Nanobody design against a clostridial serine/threonine protein phosphatase

The target is a serine/threonine protein phosphatase from Clostridia, possibly a single domain of it. The site spans several helices and the neighbouring loops and strands, where a hydrophobic patch lies alongside acidic residues.

Target sequence: MLYLISDIHGNLLEFKQILKKIEFDGEKDNLIIMGDILDRGPDGIALLRYVKPYILDNSMELLLGNHELFAVMYLNGVLGEKNTDRVLDERTWTAFGGGDTLKSIKNMTAFEKKNLLSFLEHLPIYSEISSRYLGNVIVTHTGIDCNNYVMNADGTINVKSSIKKAFENNIYSYMVGMDLHQVPKKDKERFDQFIIVGHVPCFRLNKDMSNKFYRTDYYMDIDAGAGHMEQGGTLGCYCVTTDEEIYL

Starting nanobody (VHH): QVQLVESGGGMVQPGGSLRLSCAASGFDIEYHPMSWVRRAPGKGPEWVSTITPIGSSTSYADSVKGRFTISRDNAKNTLYLQMNSLKPEDTALYYCTAKVKPTLLRREEGGTYWGQGTQVTVSS

A model of the two together, with the target as the first chain:
Amino acid sequence: MLYLISDIHGNLLEFKQILKKIEFDGEKDNLIIMGDILDRGPDGIALLRYVKPYILDNSMELLLGNHELFAVMYLNGVLGEKNTDRVLDERTWTAFGGGDTLKSIKNMTAFEKKNLLSFLEHLPIYSEISSRYLGNVIVTHTGIDCNNYVMNADGTINVKSSIKKAFENNIYSYMVGMDLHQVPKKDKERFDQFIIVGHVPCFRLNKDMSNKFYRTDYYMDIDAGAGHMEQGGTLGCYCVTTDEEIYL
Amino acid sequence: QVQLVESGGGMVQPGGSLRLSCAASGFDIEYHPMSWVRRAPGKGPEWVSTITPIGSSTSYADSVKGRFTISRDNAKNTLYLQMNSLKPEDTALYYCTAKVKPTLLRREEGGTYWGQGTQVTVSS
């Protein structure tokens, strides 16, 4: 089975509960974690350590989210690295929900911090999958914005190349700002791939404010709001193989 | 800038051994599963073996199990294939491959990368 989970936000207990519920087996199943594994919840670094063996065993993949980018910007600053043109201080990152992640990082040696930085800098920004229900699908944290289209010769929008262009143009604005949900329908109709994203909790998209995955003809959001459990959010899992939605 | 360069091929008699190497540059293999693929005369590509990013798990095609061993040295950015008990059926052009995706460090469009291949010929 191929599973997708997004925006776990340091909720290690809930992550283990949903893995148990789907009976995840790293020898025959695959999971893509669609970014924002860190921050807000209490156990971001512990959760990262929990999934790292599965990533290194190729049964799981972790994509870059904006909260992983925040960790990179912080680590560049404290380690004196010049790999990005922006740094992030503790106060600002704490305001974005990084307080518990910072506590864990502060307990690390310089060597451990450098290893964490390297790991986060190597996270892919998307993954491409096939679905018998959705066709060819690109999975990414934030999606596409309307200012960075790359067009195919047939007049469709090249979704993969458009994501890459947005990322190259301004990674910080792309990862934290503009989102797929504001793209006009006339443009969404021209996407050459179906898009699955997280980043924006579904209760902010659904008219009934439920945590149910937000489905359209052209894209889906699967952030069930685990980073906002005090607002009624939960952890969701999408099974690509069966089209099944699983909620805690 | 992503390059994979295979070496260590040659001519060997049945029952012999060879060790193939694949030197990678332009990305860190530590973060990627790596594979060997071969192309025998008159056949399409055949998957041979895959190894996980840190070598915790390996997998092999049934035709090579017990005879071939995939390994990696991440400090040297190099992939290996130890081939023992070689058979004429193992005669092929051997490639190493990796699928590379855009990251914070590598922003170019990703793809599946192949080396030039190294020829292995098993004949008496």

Every structure and every effect on binding described here is predicted by computation rather than measured. Residues are numbered sequentially along each chain, not by an antibody scheme.

In the starting design, CDR1 meets target His122 and CDR2 lies against target Leu56, Asp57 and Asn58. In CDR3, Lys101 pairs with target Glu61, and Leu104 sits among target Leu64, Leu69, Val72, Phe167 and Ile171. Each candidate is made by editing the parent, the best nanobody so far.

1. Ser56Asp + Ser57His is predicted to bind much more weakly than the starting design. In the parent's CDR2, Ser56 hydrogen-bonds to target Asp57 and Ser57 grazes it. The candidate cannot be placed reliably on the target. Repulsion between the new aspartate and target Asp57 is plausible, but the histidine may also contribute.

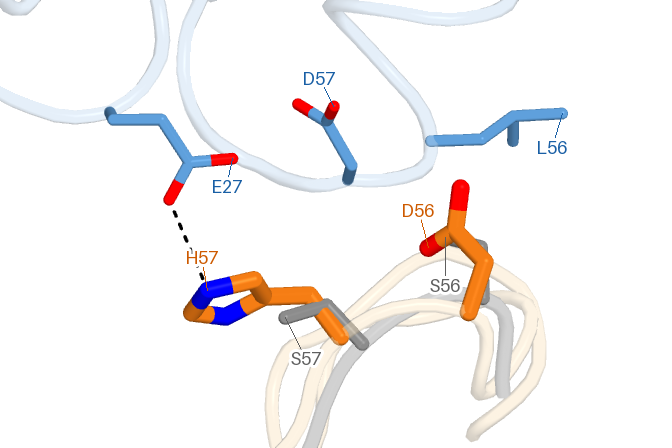
Ser56Asp + Ser57His near target Glu27, Leu56 and Asp57, with old side chains gray, new ones orange and target residues blue. In every panel, a dashed line is a polar contact in that particular model; the text goes by what most predictions agree on, which may be fewer bonds.

2. With Glu109Tyr, predicted binding is about the same, and the parent stays. Glu109, in CDR3, forms a salt bridge with target Lys160 and rests against target Lys164, whereas tyrosine only brushes the latter. Binder Leu105 gains a backbone hydrogen bond with target Glu121. The salt bridge appears dispensable.

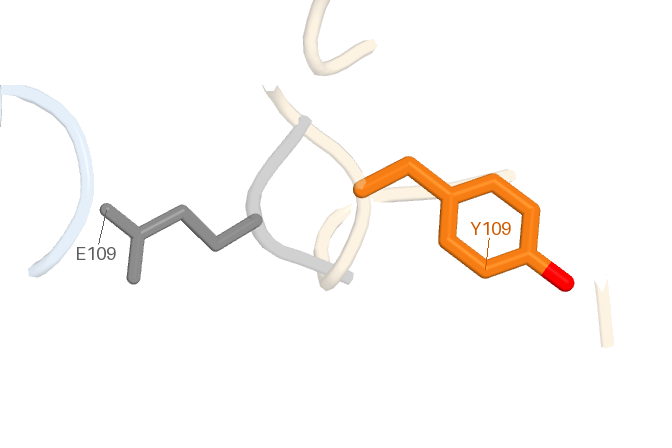
Glu109Tyr, with the old binder superposed on the new pose and no target residue near enough to draw.

3. Glu109Leu is predicted to bind more tightly and becomes the parent. Leucine also gives up the salt bridge and hardly reaches target Lys164. Binder Lys101 gains contact with target Tyr126, while binder Asp28 loses its hydrogen bond to target His122 and binder Tyr31 leaves target Phe119. These contacts do not readily explain the gain.

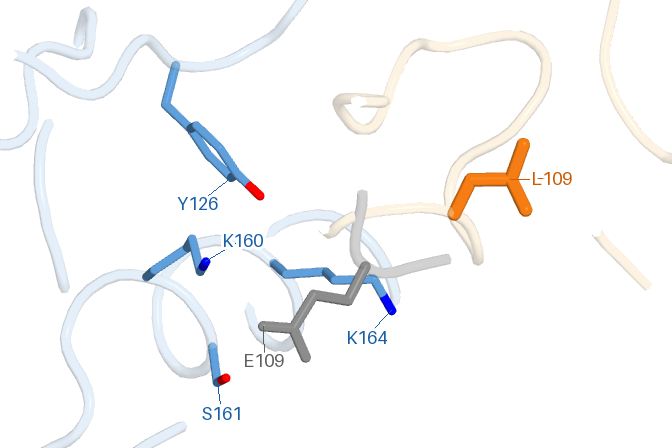
Glu109Leu with target Tyr126, Lys160, Ser161 and Lys164.

4. The candidate Tyr31Trp + Thr103Arg is predicted to bind far more weakly. In the parent, both residues lean on target His122, and Thr103 also touches target Leu123 and hydrogen-bonds to the backbone of target Glu121. No dependable model of the new complex emerges. The larger side chains may crowd this region, though neither is tested alone.

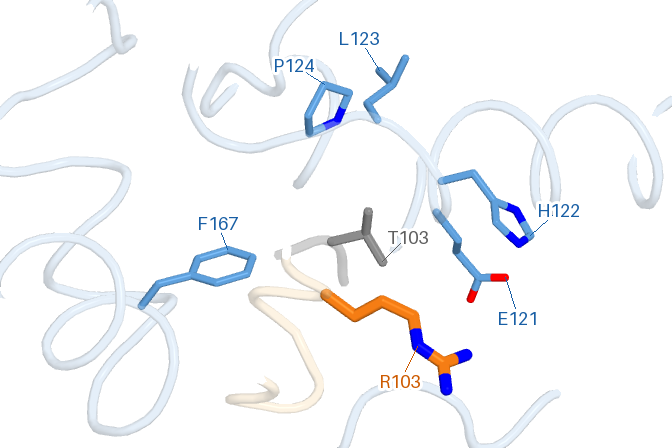
Thr103Arg, overlaid on the parent's pose, with target Glu121, His122, Leu123, Pro124 and Phe167.

5. Ile54Ser + Leu109Glu leaves predicted binding essentially unchanged and is not kept. In CDR2, Ile54 simply lies against target Leu56; serine keeps that contact and hydrogen-bonds to the leucine's backbone through both its own backbone and its hydroxyl. The restored Glu109 only skims target Ser161 and Lys164. Since it undoes a favorable edit, it may be masking a benefit from the serine.

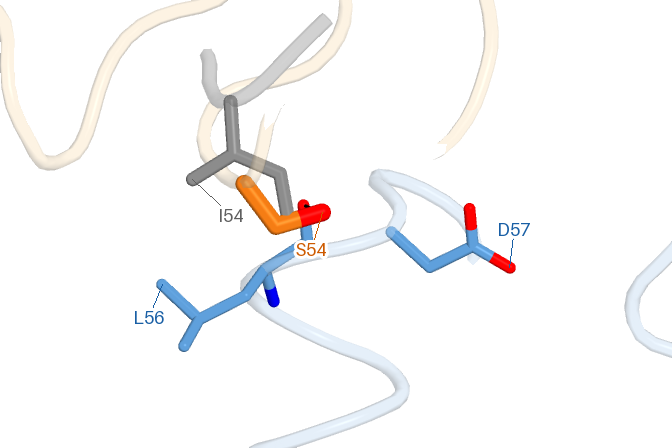
Ile54Ser beside target Leu56 and Asp57.

6. For Pro102Arg + Leu109Glu, the prediction is much weaker binding. Pro102, in CDR3, makes a backbone hydrogen bond with target Ile125 and nestles against it and target Tyr126, Lys164 and Phe167. The candidate has no trustworthy placement. Proline's rigid ring may shape the loop for this fit, but the accompanying reversion may share the blame.

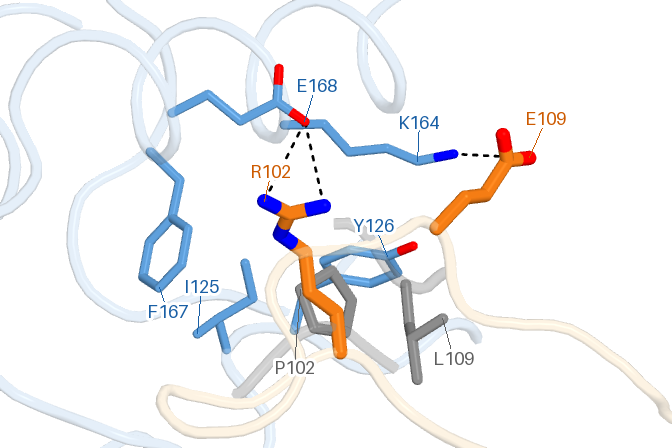
Pro102Arg + Leu109Glu with target Ile125, Tyr126, Lys164, Phe167 and Glu168.

7. Leu105Lys is predicted to bind about as tightly as the parent, which stays. Either CDR3 residue lies along target Glu121 and His122 and makes a backbone hydrogen bond with that glutamate. The bond needs no particular side chain, and lysine's aliphatic stem probably stands in for leucine.

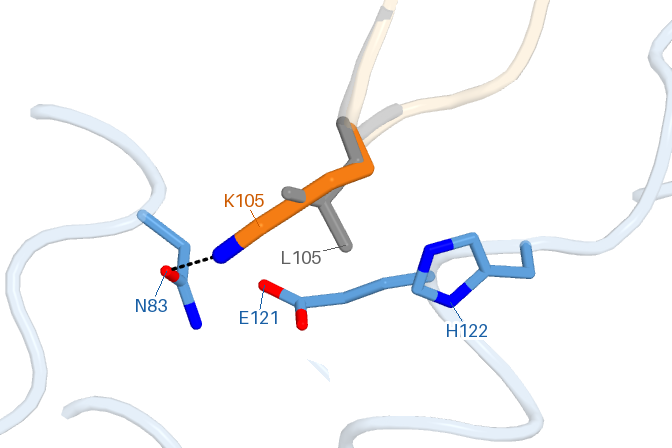
Leu105Lys beside target Asn83, Glu121 and His122.

8. With Pro53Gly + Thr103Ser, the nanobody is predicted to bind more weakly. Glycine loses the proline's contact with target Asn58. Serine keeps the threonine's hydrogen bond to the backbone of target Glu121 and its contact with target His122, but no longer reaches target Leu123. Reduced packing at either position, or a looser CDR2, could be responsible.

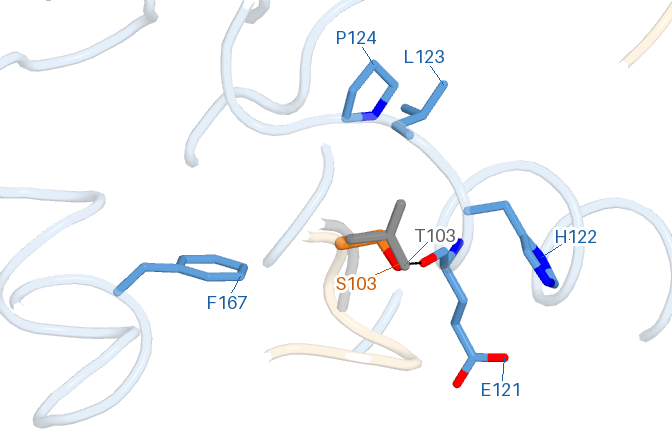
Thr103Ser with target Glu121, His122, Leu123, Pro124 and Phe167.

9. Ile54Ser + Ser57Arg is predicted to bind more tightly, and both edits are carried forward. Ser54 again adds hydrogen bonds to the backbone of target Leu56. Where binder Ser57 has no lasting contact, arginine forms a salt bridge with target Asp57, lies against target Glu27 and hydrogen-bonds to the backbone of target Gly26. A long, positive side chain seems to suit this acidic corner, although its share of the gain is not isolated.

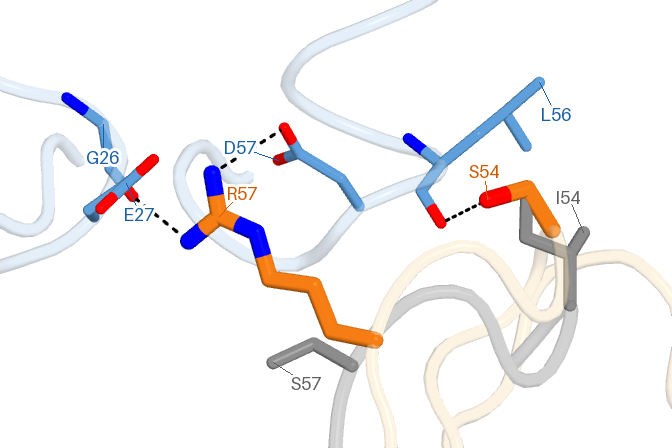
Ile54Ser + Ser57Arg with target Gly26, Glu27, Leu56 and Asp57.

10. Tyr31Asn + Ser54Trp is predicted to bind much more weakly. Tyr31, in CDR1, touches target Leu56, Phe119 and His122; asparagine reaches only the histidine, though it adds a hydrogen bond there. Tryptophan still touches target Leu56 but lacks the serine's hydrogen bonds, and binder Asp28 and Thr103 lose theirs too. Lost aromatic packing and lost polar contacts may both matter.

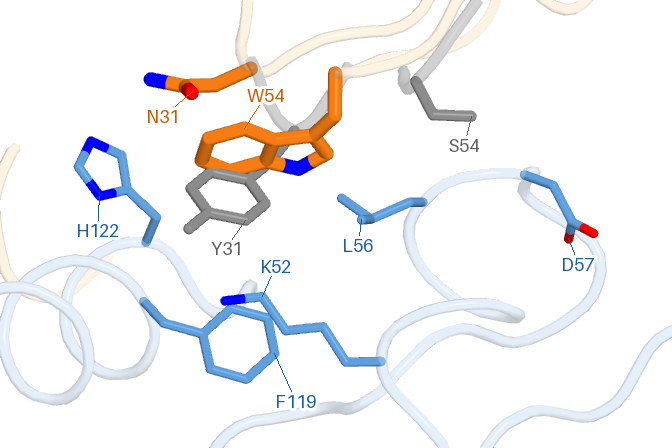
Tyr31Asn + Ser54Trp with target Lys52, Leu56, Asp57, Phe119 and His122.

11. The pair His32Asn + Thr52Ser is predicted to bind more tightly and gives the new parent. Neither residue at CDR1 position 32 holds a contact with the target. In CDR2, Ser52 keeps the threonine's contact with target Asp57 but leaves target Asn58, which binder Pro33 now touches. The loops may settle better with smaller residues, but the contacts offer no clear explanation.

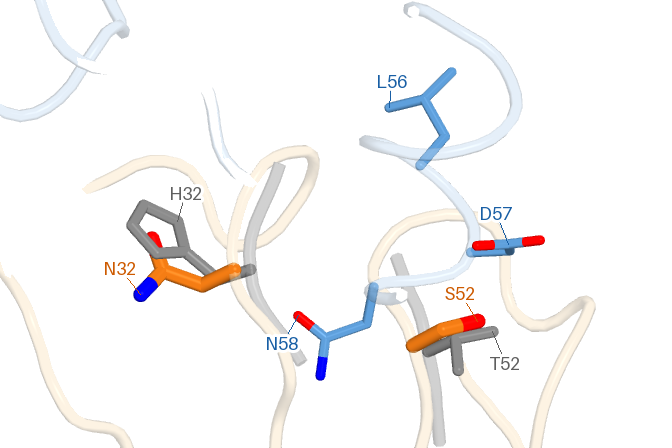
His32Asn + Thr52Ser with target Leu56, Asp57 and Asn58.

12. Arg107Leu makes little difference to predicted binding and is not adopted. This CDR3 arginine rests on target Phe167 and Ile171, and leucine on target Ile125, Phe167 and Glu168. Binder Leu109 gains a backbone hydrogen bond to target Lys164, while binder Leu104 loses its own with target Glu121. The exchanges appear to balance.

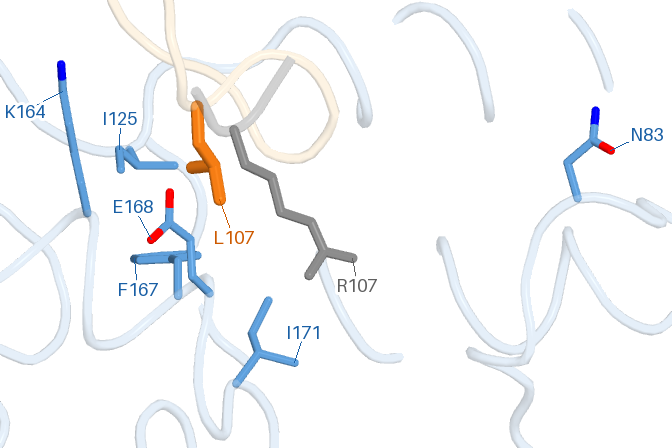
Arg107Leu among target Ile125, Lys164, Phe167, Glu168 and Ile171.

13. With Ser52Arg + Thr103Ile, the nanobody is predicted to bind far more weakly. Arginine touches target Asp57 as serine does, without forming a salt bridge. Isoleucine stays on target His122 but trades target Leu123 for Pro124. Binder Arg57 loses packing against target Glu27, and binder Leu104 against target Leu64, suggesting that added bulk disturbs the neighbouring residues.

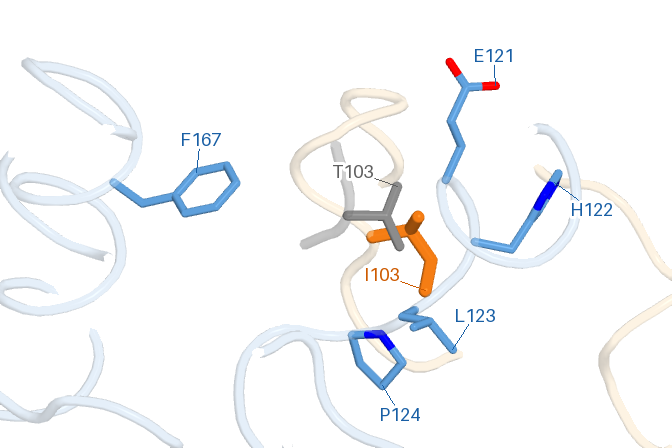
Thr103Ile with target Glu121, His122, Leu123, Pro124 and Phe167.

14. Asp28His + Lys101Trp is predicted to bind much more weakly. Histidine loses the aspartate's hydrogen bond to target His122. Tryptophan keeps the lysine's contacts with target Pro124 and Tyr126 and reaches target Glu128, but forfeits the salt bridge with target Glu61 and the hydrogen bond to target Ser127. Aromatic surface probably cannot replace these polar links, though the two edits are not separated.

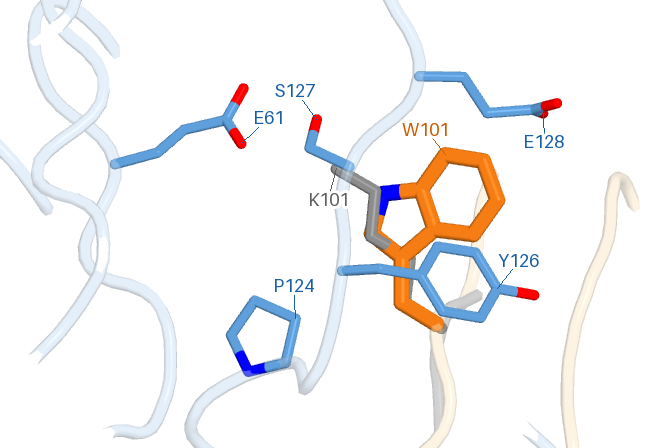
Lys101Trp with target Glu61, Pro124, Tyr126, Ser127 and Glu128.

15. The candidate Arg107His + Leu109Arg is predicted to bind more weakly. Histidine gives up the arginine's packing against target Phe167 and Ile171 for a hydrogen bond to target Arg86 and contact with target Glu168. Arg109 engages target Lys164 more than leucine does, but binder Glu108 loses its backbone hydrogen bond to that lysine. Binder Pro102 also leaves target Phe167, so reduced cover of that ring may contribute.

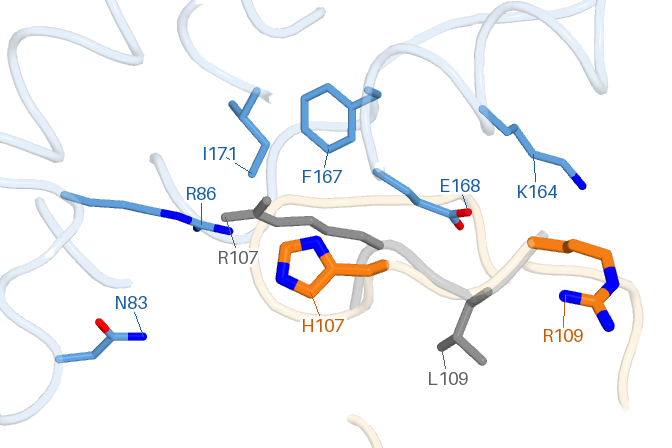
Arg107His + Leu109Arg with target Arg86, Lys164, Phe167, Glu168 and Ile171.

16. Predicted binding stays about level with Asp28Pro + Arg107Tyr, so the parent is retained. Proline replaces the hydrogen bond to target His122 with packing. Tyrosine keeps contact with target Phe167 and exchanges target Ile171 for Glu168. Unless the edits offset each other, neither original charge seems essential, which points toward Lys101Trp as the costlier edit in candidate 14.

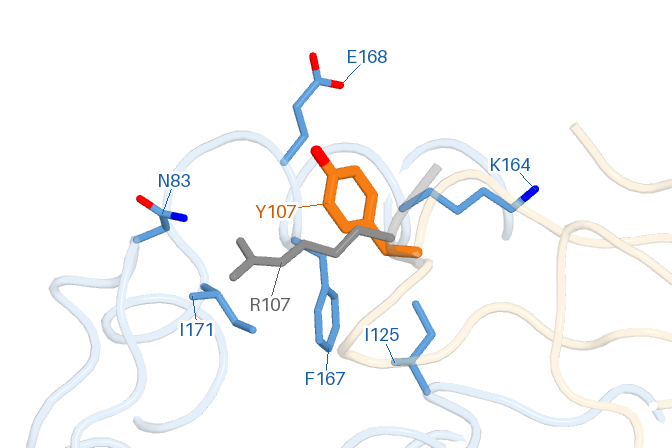
Arg107Tyr among target Ile125, Lys164, Phe167, Glu168 and Ile171.

17. Ser54Thr is predicted to bind more weakly. Threonine keeps the packing and the backbone-to-backbone hydrogen bond with target Leu56, but loses the bond made by serine's hydroxyl. Binder Arg57 loses its salt bridges with target Glu27 and Asp57, while gaining a hydrogen bond to that glutamate's backbone. The extra methyl group probably upsets the local geometry.

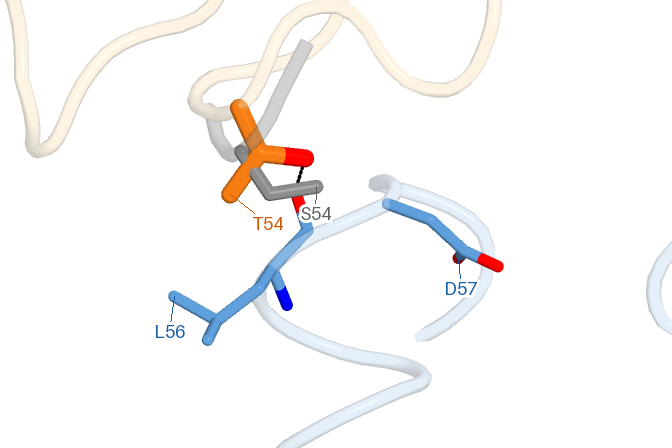
Ser54Thr beside target Leu56 and Asp57.

The best design overall is candidate 11, which carries His32Asn + Thr52Ser + Ile54Ser + Ser57Arg + Glu109Leu. It is predicted to bind much more tightly than the starting nanobody, and its interface is modelled with confidence.

Final sequence: QVQLVESGGGMVQPGGSLRLSCAASGFDIEYNPMSWVRRAPGKGPEWVSTISPSGSRTSYADSVKGRFTISRDNAKNTLYLQMNSLKPEDTALYYCTAKVKPTLLRRELGGTYWGQGTQVTVSS

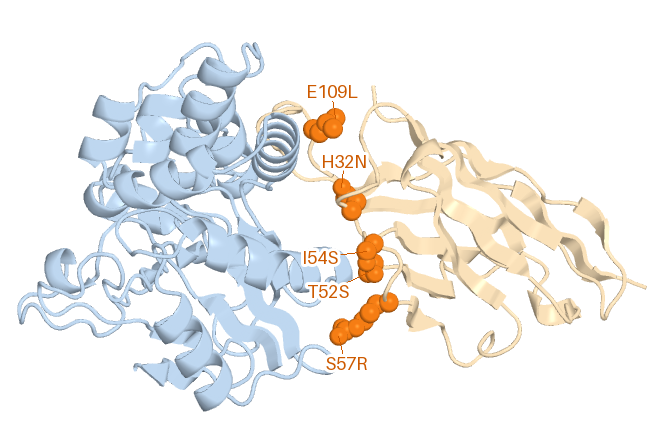
The whole final complex, with the target pale blue, the binder pale orange and side chains that differ from the start as orange spheres.

The predictions favor keeping the core of CDR3: Lys101 for its charge opposite target Glu61, Pro102 against target Ile125, and Thr103 beside target His122 and Leu123. Every candidate that changes one of these is predicted to bind more weakly, though each carries a second edit. Binder Leu104 fills the hydrophobic patch; it is never edited, so its importance is inferred from contacts alone.

In CDR2, the predictions favor small side chains at 52 and 54, proline at 53, and arginine at 57 facing target Glu27 and Asp57. Serine at 54 has the most direct support, since even threonine loses the side-chain bond to the backbone of target Leu56. In CDR1, they favor retaining Tyr31 against target Phe119 and His122, with Asn32 supported only together with Ser52.

There is more latitude at binder position 105, which accepts leucine or lysine, and at 107, where the tolerated residues all keep contact with target Phe167. Leucine is preferred at binder position 109, for no evident reason. The predictions argue against a negative charge facing target Asp57, added bulk at binder positions 52, 54 and 103, and trading the polar contacts of binder Lys101 for packing, although most of these cautions rest on paired edits.